The chosen site on this flowering-plant chitinase posed a problem of mixed chemistry. Its helices and loops presented aromatic and aliphatic side chains alongside charged ones, so a binder had to cover nonpolar surface without stranding polar groups away from water.

Target sequence: MVPFAWGYCLVKEVKPTDPPYYGRGPIQLTHMYNYQQAGDALNLDLVNNPDLVSSDPVVAFRTAIWFWMTAQSPKPSCHAVITNQWTPSDDDRSLGRVPGYGMATNIINGKLECGKVNPTDGDNDRVGFYKRYCDMLQIGPGENLDCSNQMYYGN

Starting design, a helical minibinder of 68 residues: SAEEFEDEVLEDEDFAELLDEFLTPKGVIAFLSFFDSQFDDPEEREEARDEFIAVLAAAKRKLEERRQ

Predicted starting complex, target first:
Amino acid sequence: MVPFAWGYCLVKEVKPTDPPYYGRGPIQLTHMYNYQQAGDALNLDLVNNPDLVSSDPVVAFRTAIWFWMTAQSPKPSCHAVITNQWTPSDDDRSLGRVPGYGMATNIINGKLECGKVNPTDGDNDRVGFYKRYCDMLQIGPGENLDCSNQMYYGN
Amino acid sequence: SAEEFEDEVLEDEDFAELLDEFLTPKGVIAFLSFFDSQFDDPEEREEARDEFIAVLAAAKRKLEERRQ
């Protein structure tokens, strides 16, 4: 079994003295507070064992699903956005945040992907996969597929 | 493995409820599109996706059995 490639360290410029909480797993879980919250929710000690998110497939899947399903104010959950359960606030609308697949990209990786002049290559690839899956299910992908007009969250 | 994931789902009722809510066609394919994008190599992508789908399918069956 091949570990998820996104689990390797992207904070090489920082000298970690304790386990660093760089992006790991299918949705690139990042920051100590997320590792702690995921660990608390799943009854795992991810603060002291962060490598489990990338090295143990079961932990990787559980943390990714947890993050996808969990609202962390001011962010809605990705699931709520995708299933049309999220309504933008006035602040969200003023920042260009609208329902659609692009909002899920903003929740997960907005600082790197959103508000750019052009969609990133990663954003384009994800939209392509999503459209292909939508075709297989014979559903429309909806509006607002990228986040190029959305302000990222300041997390 | 799928069996390890099933066992952990059965042991954690809060996660089991969360997983049951997650398992919708549109929610799953949106998640899968993020999953797919993490792999540059198509063979690695397909292998990892097939494993994830197998894990979800087994867990869904267990959740359905619990409801009976």

All structures and outcomes here were computed predictions, not measurements. Each mutant was built from the working design, the best found up to that point, and compared with it.

## Mutant 1: D36A and L56F

D36A and L56F were evaluated together, and the resulting binder was predicted to be tighter than the starting design. In binder helix 3, Asp36 had hydrogen-bonded to target Tyr133; alanine gave that up but stayed against target Phe129. In helix 4, Leu56 had only grazed target Ile65, whereas phenylalanine rested on both Ile65 and Phe61. Shedding a charge beside aromatic rings or covering more nonpolar surface could each have helped. Both replacements entered the working design.

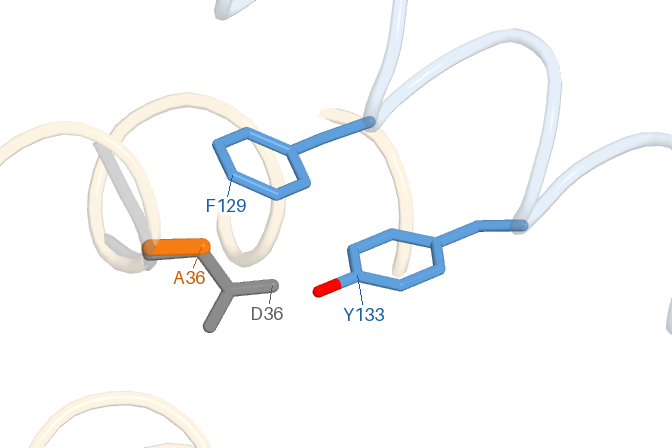
D36A beside target Phe129 and Tyr133, with the old side chain gray, the new one orange and target residues blue. Throughout, dashed lines are the polar contacts of just the one model drawn; only those that persist from model to model count as bonds in the text.

## Mutant 2: F31P

When F31P was made, predicted recognition of the target deteriorated sharply. Phe31 in binder helix 3 had nestled among target Ile27, Ala64, Ile65 and Trp68, while proline reached only Trp68. It probably left this hydrophobic pocket underfilled and, lacking a backbone amide hydrogen, may also have strained the helix. Phe31 stayed.

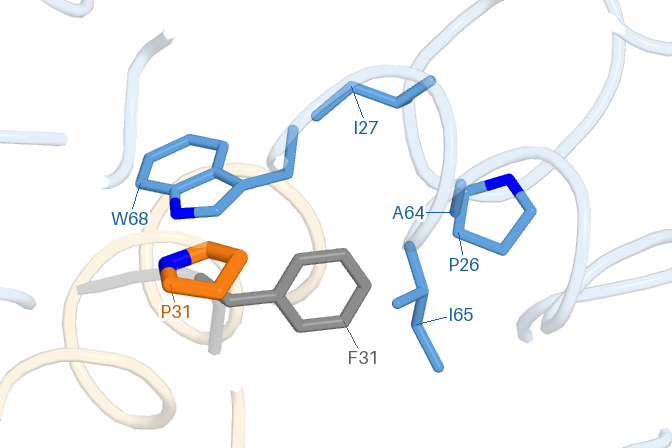
F31P among target Pro26, Ile27, Ala64, Ile65 and Trp68.

## Mutant 3: F22I

What F22I did to modelled binding was reduce it greatly. Phe22 in binder helix 2 had spanned target Ile65, Trp68 and Met69. Isoleucine lost Ile65, and binder Phe31 parted from target Ile27. Hydrophobicity alone seemed insufficient without the ring's reach, and the replacement was dropped.

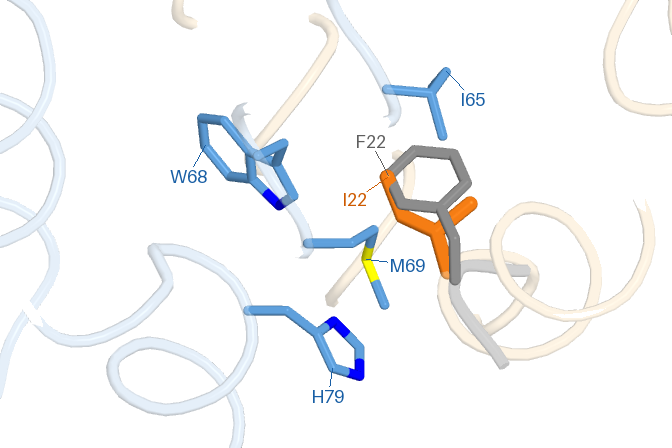
F22I with target Ile65, Trp68, Met69 and His79.

## Mutant 4: I29L

For I29L against this target, the prediction was favorable. Ile29 in binder helix 3 had touched target Tyr133, Cys134 and Leu137; leucine kept these and added Tyr130. Nearby, binder Lys26 gained contact with target Tyr130 and Pro141 and hydrogen-bonded to the Gly140 backbone. Moving the side chain's branch outward probably improved the fit, and Leu29 was carried forward.

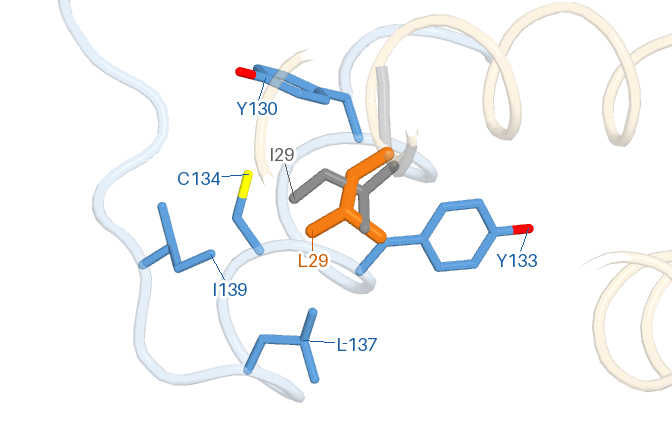
I29L with target Tyr130, Tyr133, Cys134, Leu137 and Ile139.

## Mutant 5: F22N and P25F

The pair under evaluation was F22N and P25F, and the result was a far looser predicted binder. In binder helix 2, polar Asn22 abandoned target Ile65, Trp68 and Met69 and merely brushed Thr83. In helix 3, Phe25 met target Leu137, where proline had only skimmed Ile139. Given F22I, losing the Phe22 ring was the likelier cause, though neither replacement was isolated. Neither was kept.

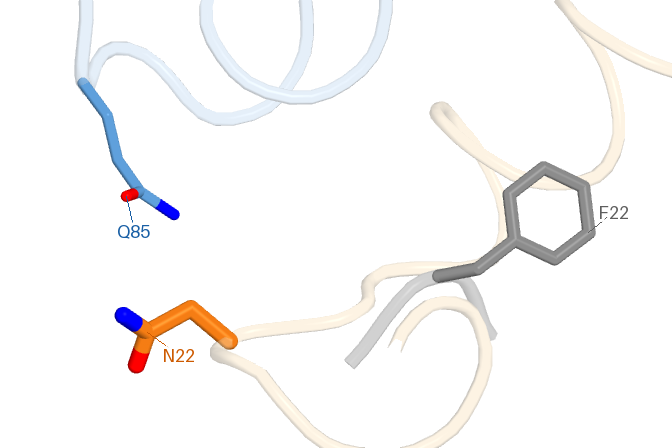
F22N near target Gln85, with the old binder superimposed on the new pose.

## Mutant 6: A2P and P25A

With A2P and P25A in place, predicted recognition continued essentially unaltered. Pro2 in binder helix 1 sat more firmly against target Pro3 than alanine had, while position 25 in helix 3 remained at the fringe of target Ile139. Both positions appeared peripheral, and the working design stood.

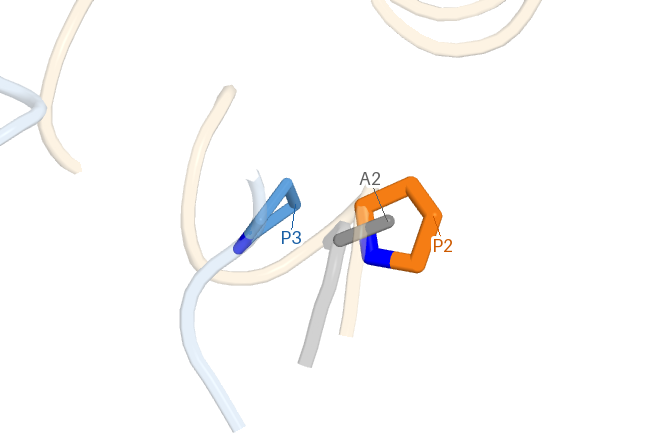
A2P beside target Pro3.

## Mutant 7: F52M

The effect of F52M on computed binding was to improve it. Phe52 in binder helix 4 had lain against target Phe4 and Phe61. Methionine released Phe4, kept Phe61 and reached Trp6 and Pro26, suggesting that a flexible nonpolar chain followed this surface better than a rigid ring. Target Arg62 also exchanged its salt bridge with binder Asp12 for backbone hydrogen bonds with binder Glu8 and Val9. Met52 joined the working design.

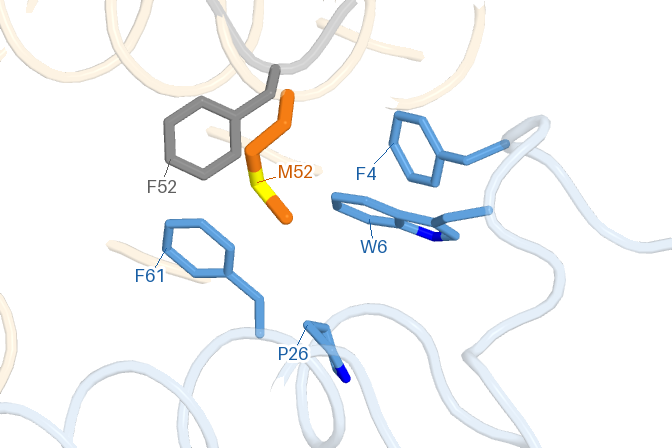
F52M among target Phe4, Trp6, Pro26 and Phe61.

## Mutant 8: E8D

For E8D, the prediction was no appreciable effect. Glu8 in binder helix 1 had leaned on target Val58 and made a backbone hydrogen bond to Arg62. The shorter aspartate scarcely reached Val58 and lost that bond, but binder Asp12 recovered its salt bridge with Arg62, perhaps compensating. Glu8 remained.

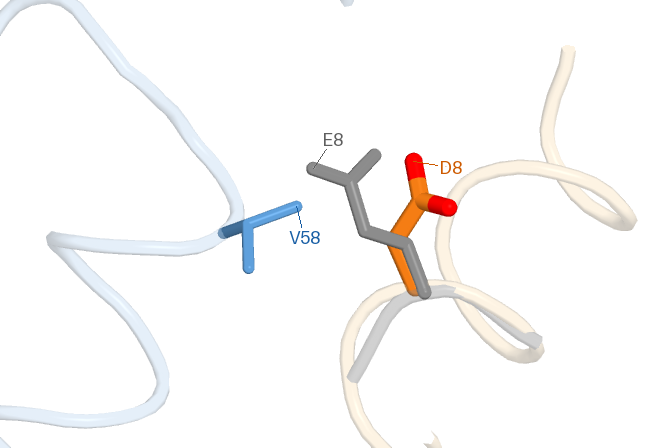
E8D next to target Val58.

## Mutant 9: F39D

It was F39D that was evaluated next, and the mutant was predicted to bind far more loosely. Phe39, in the loop after binder helix 3, had covered target Trp6 and Cys9, whereas aspartate found no stable partner. A carboxylate is costly to remove from water and probably could not use this nonpolar patch. Phe39 was retained.

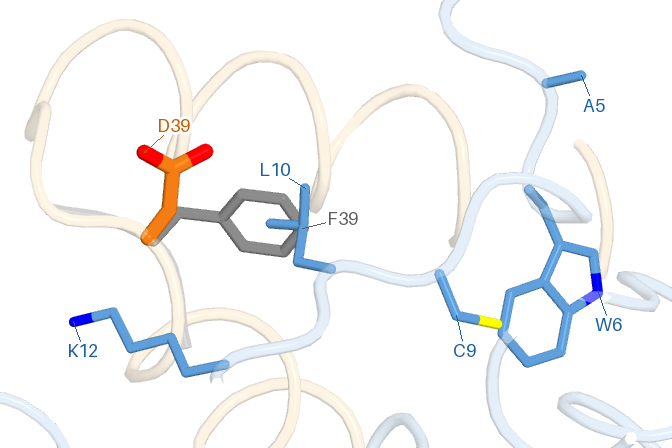
F39D with target Ala5, Trp6, Cys9, Leu10 and Lys12.

## Mutant 10: F5G and F34Q

Once F5G and F34Q were made, modelled recognition deteriorated. Phe5 in binder helix 1 had contacted target Phe4, Pro57, Val58 and Phe61; glycine only grazed Val58. In helix 3, Gln34 kept its predecessor's contacts with target Trp68, Tyr101 and Ile108, lost Ala104, and formed hydrogen bonds with Tyr101, Thr105 and Arg126. Lost nonpolar contact, glycine's flexibility or burial of a polar amide could each have contributed. The pair was discarded.

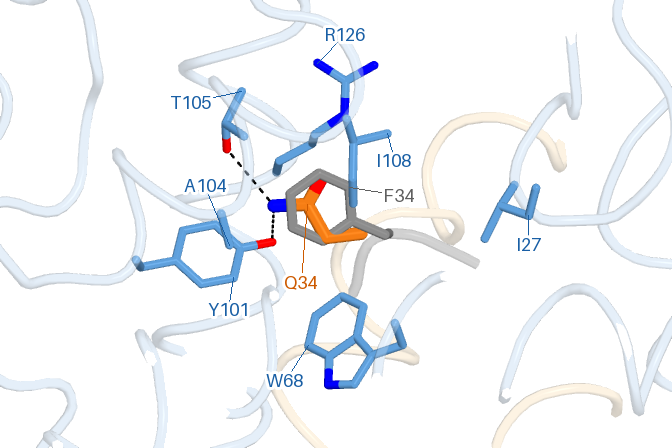
F34Q among target Ile27, Trp68, Tyr101, Ala104, Thr105, Ile108 and Arg126.

## Mutant 11: E8D and Q38V

What E8D and Q38V did to predicted binding was essentially nothing. Binder Asp8 again drew back from target Val58. Gln38 in helix 3 had touched target Cys9 and made a backbone hydrogen bond to Lys12, while valine made only glancing contacts. Those interactions seemed dispensable, and neither replacement was adopted.

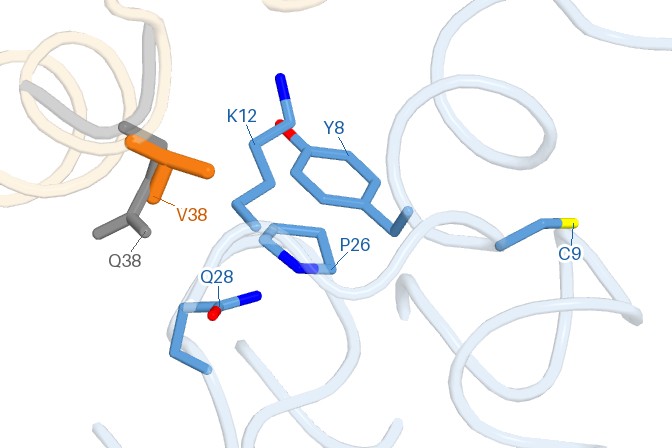
Q38V with target Tyr8, Cys9, Lys12, Pro26 and Gln28.

## Mutant 12: F34V

Against this target, F34V was computed to be neutral. Valine in binder helix 3 held on to target Trp68, Ile108 and Arg126 but lost the ring's contacts with Tyr101, Ala104 and Thr105. The contacts did not explain why this cost so little. The tolerance hinted that F5G had harmed mutant 10, although nonpolar valine could not stand in for glutamine as a test. Phe34 stayed.

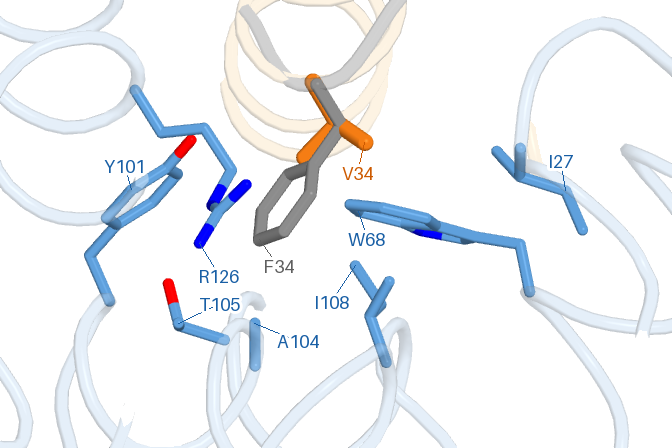
F34V among target Ile27, Trp68, Tyr101, Ala104, Thr105, Ile108 and Arg126.

## Mutant 13: E8M and F22I

Evaluating E8M with F22I gave a much looser predicted binder than the working design. Met8 in binder helix 1 kept target Val58 but lost the backbone hydrogen bond to Arg62. Ile22 in helix 2 again missed target Ile65. Since F22I alone had been similarly damaging, it probably accounted for the decline. Both were set aside.

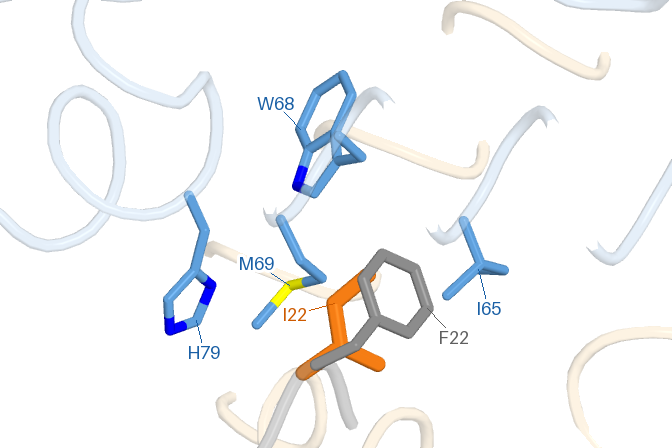
F22I beside target Ile65, Trp68, Met69 and His79.

## Mutant 14: F31R

When F31R was introduced, predicted recognition deteriorated severely. The complex could not be modelled reliably, so the new contacts were unknown. Phe31 in binder helix 3 had occupied the pocket of target Ile27, Ala64, Ile65 and Trp68, which presumably offered nothing to offset a buried positive charge. The working design was unchanged.

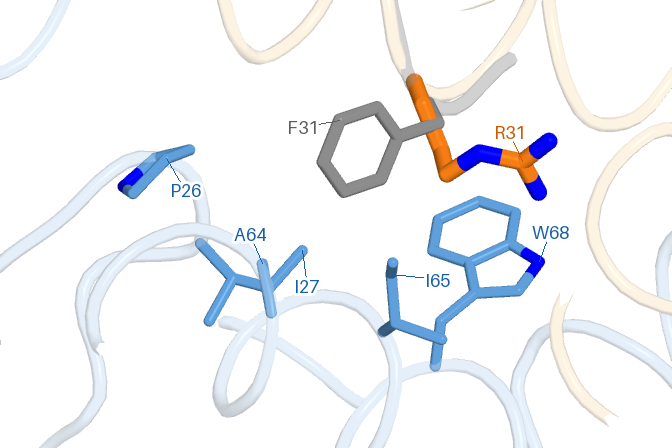
F31R with target Pro26, Ile27, Ala64, Ile65 and Trp68.

## Mutant 15: M52S

What M52S did to computed binding was reduce it. Serine in binder helix 4 still touched target Trp6 and even hydrogen-bonded to it, but lost methionine's contacts with Pro26 and Phe61. Binder Phe5 also slipped from target Pro57 and Phe61. The new bond apparently did not repay the uncovered nonpolar surface, and Met52 was kept.

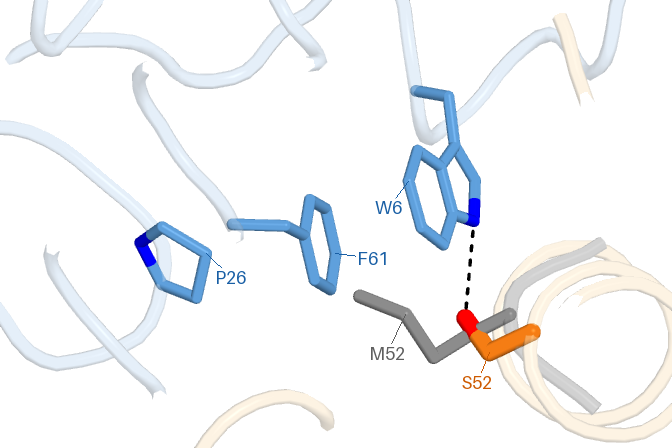
M52S beside target Trp6, Pro26 and Phe61.

## Mutant 16: D40E

For D40E, the predicted effect was negligible. Asp40, in the loop before binder helix 4, had formed a salt bridge with target Lys12, while glutamate made no lasting contact. Salt bridges open to water often contribute little, which may have applied here. Asp40 remained.

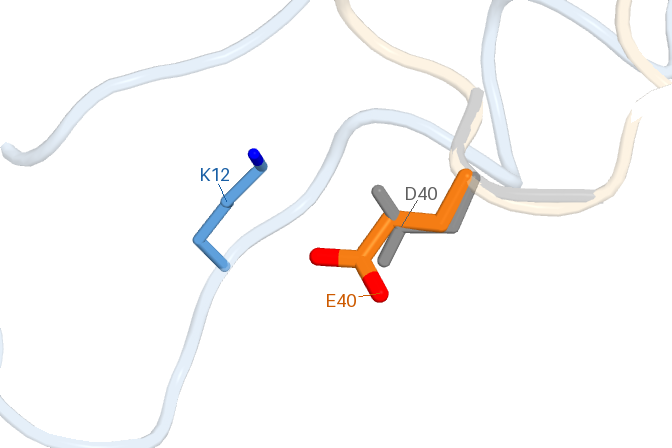
D40E near target Lys12.

## The final design and the target's preferences

The best design carried I29L, D36A, F52M and L56F. It had a confidently modelled interface and was predicted to bind far better than the starting design.

Final sequence: SAEEFEDEVLEDEDFAELLDEFLTPKGVLAFLSFFASQFDDPEEREEARDEMIAVFAAAKRKLEERRQ

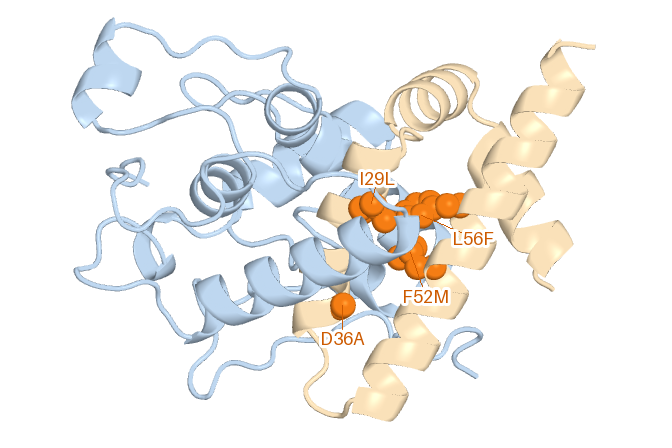
The final complex, with the target pale blue, the binder pale orange and side chains that differ from the start as orange spheres.

The predictions favored an interface carried by well-fitted nonpolar side chains. They preferred phenylalanine at binder positions 22 and 31, around target Ile65 and Trp68, and at 39, over target Trp6 and Cys9. Leucine suited position 29, against the target helix bearing Tyr130, and long, flexible methionine suited 52, between target Trp6, Pro26 and Phe61. Binder Ala36 and Phe56 were supported only as a pair, and Phe5 only indirectly.

Binder position 34 accepted a smaller nonpolar residue, and positions 2, 8, 25, 38 and 40 each tolerated a replacement without gain. What the predictions disfavored was charge at 31 or 39, proline at 31, a small polar residue at 52, and giving up the ring at 22, even for another hydrophobic side chain.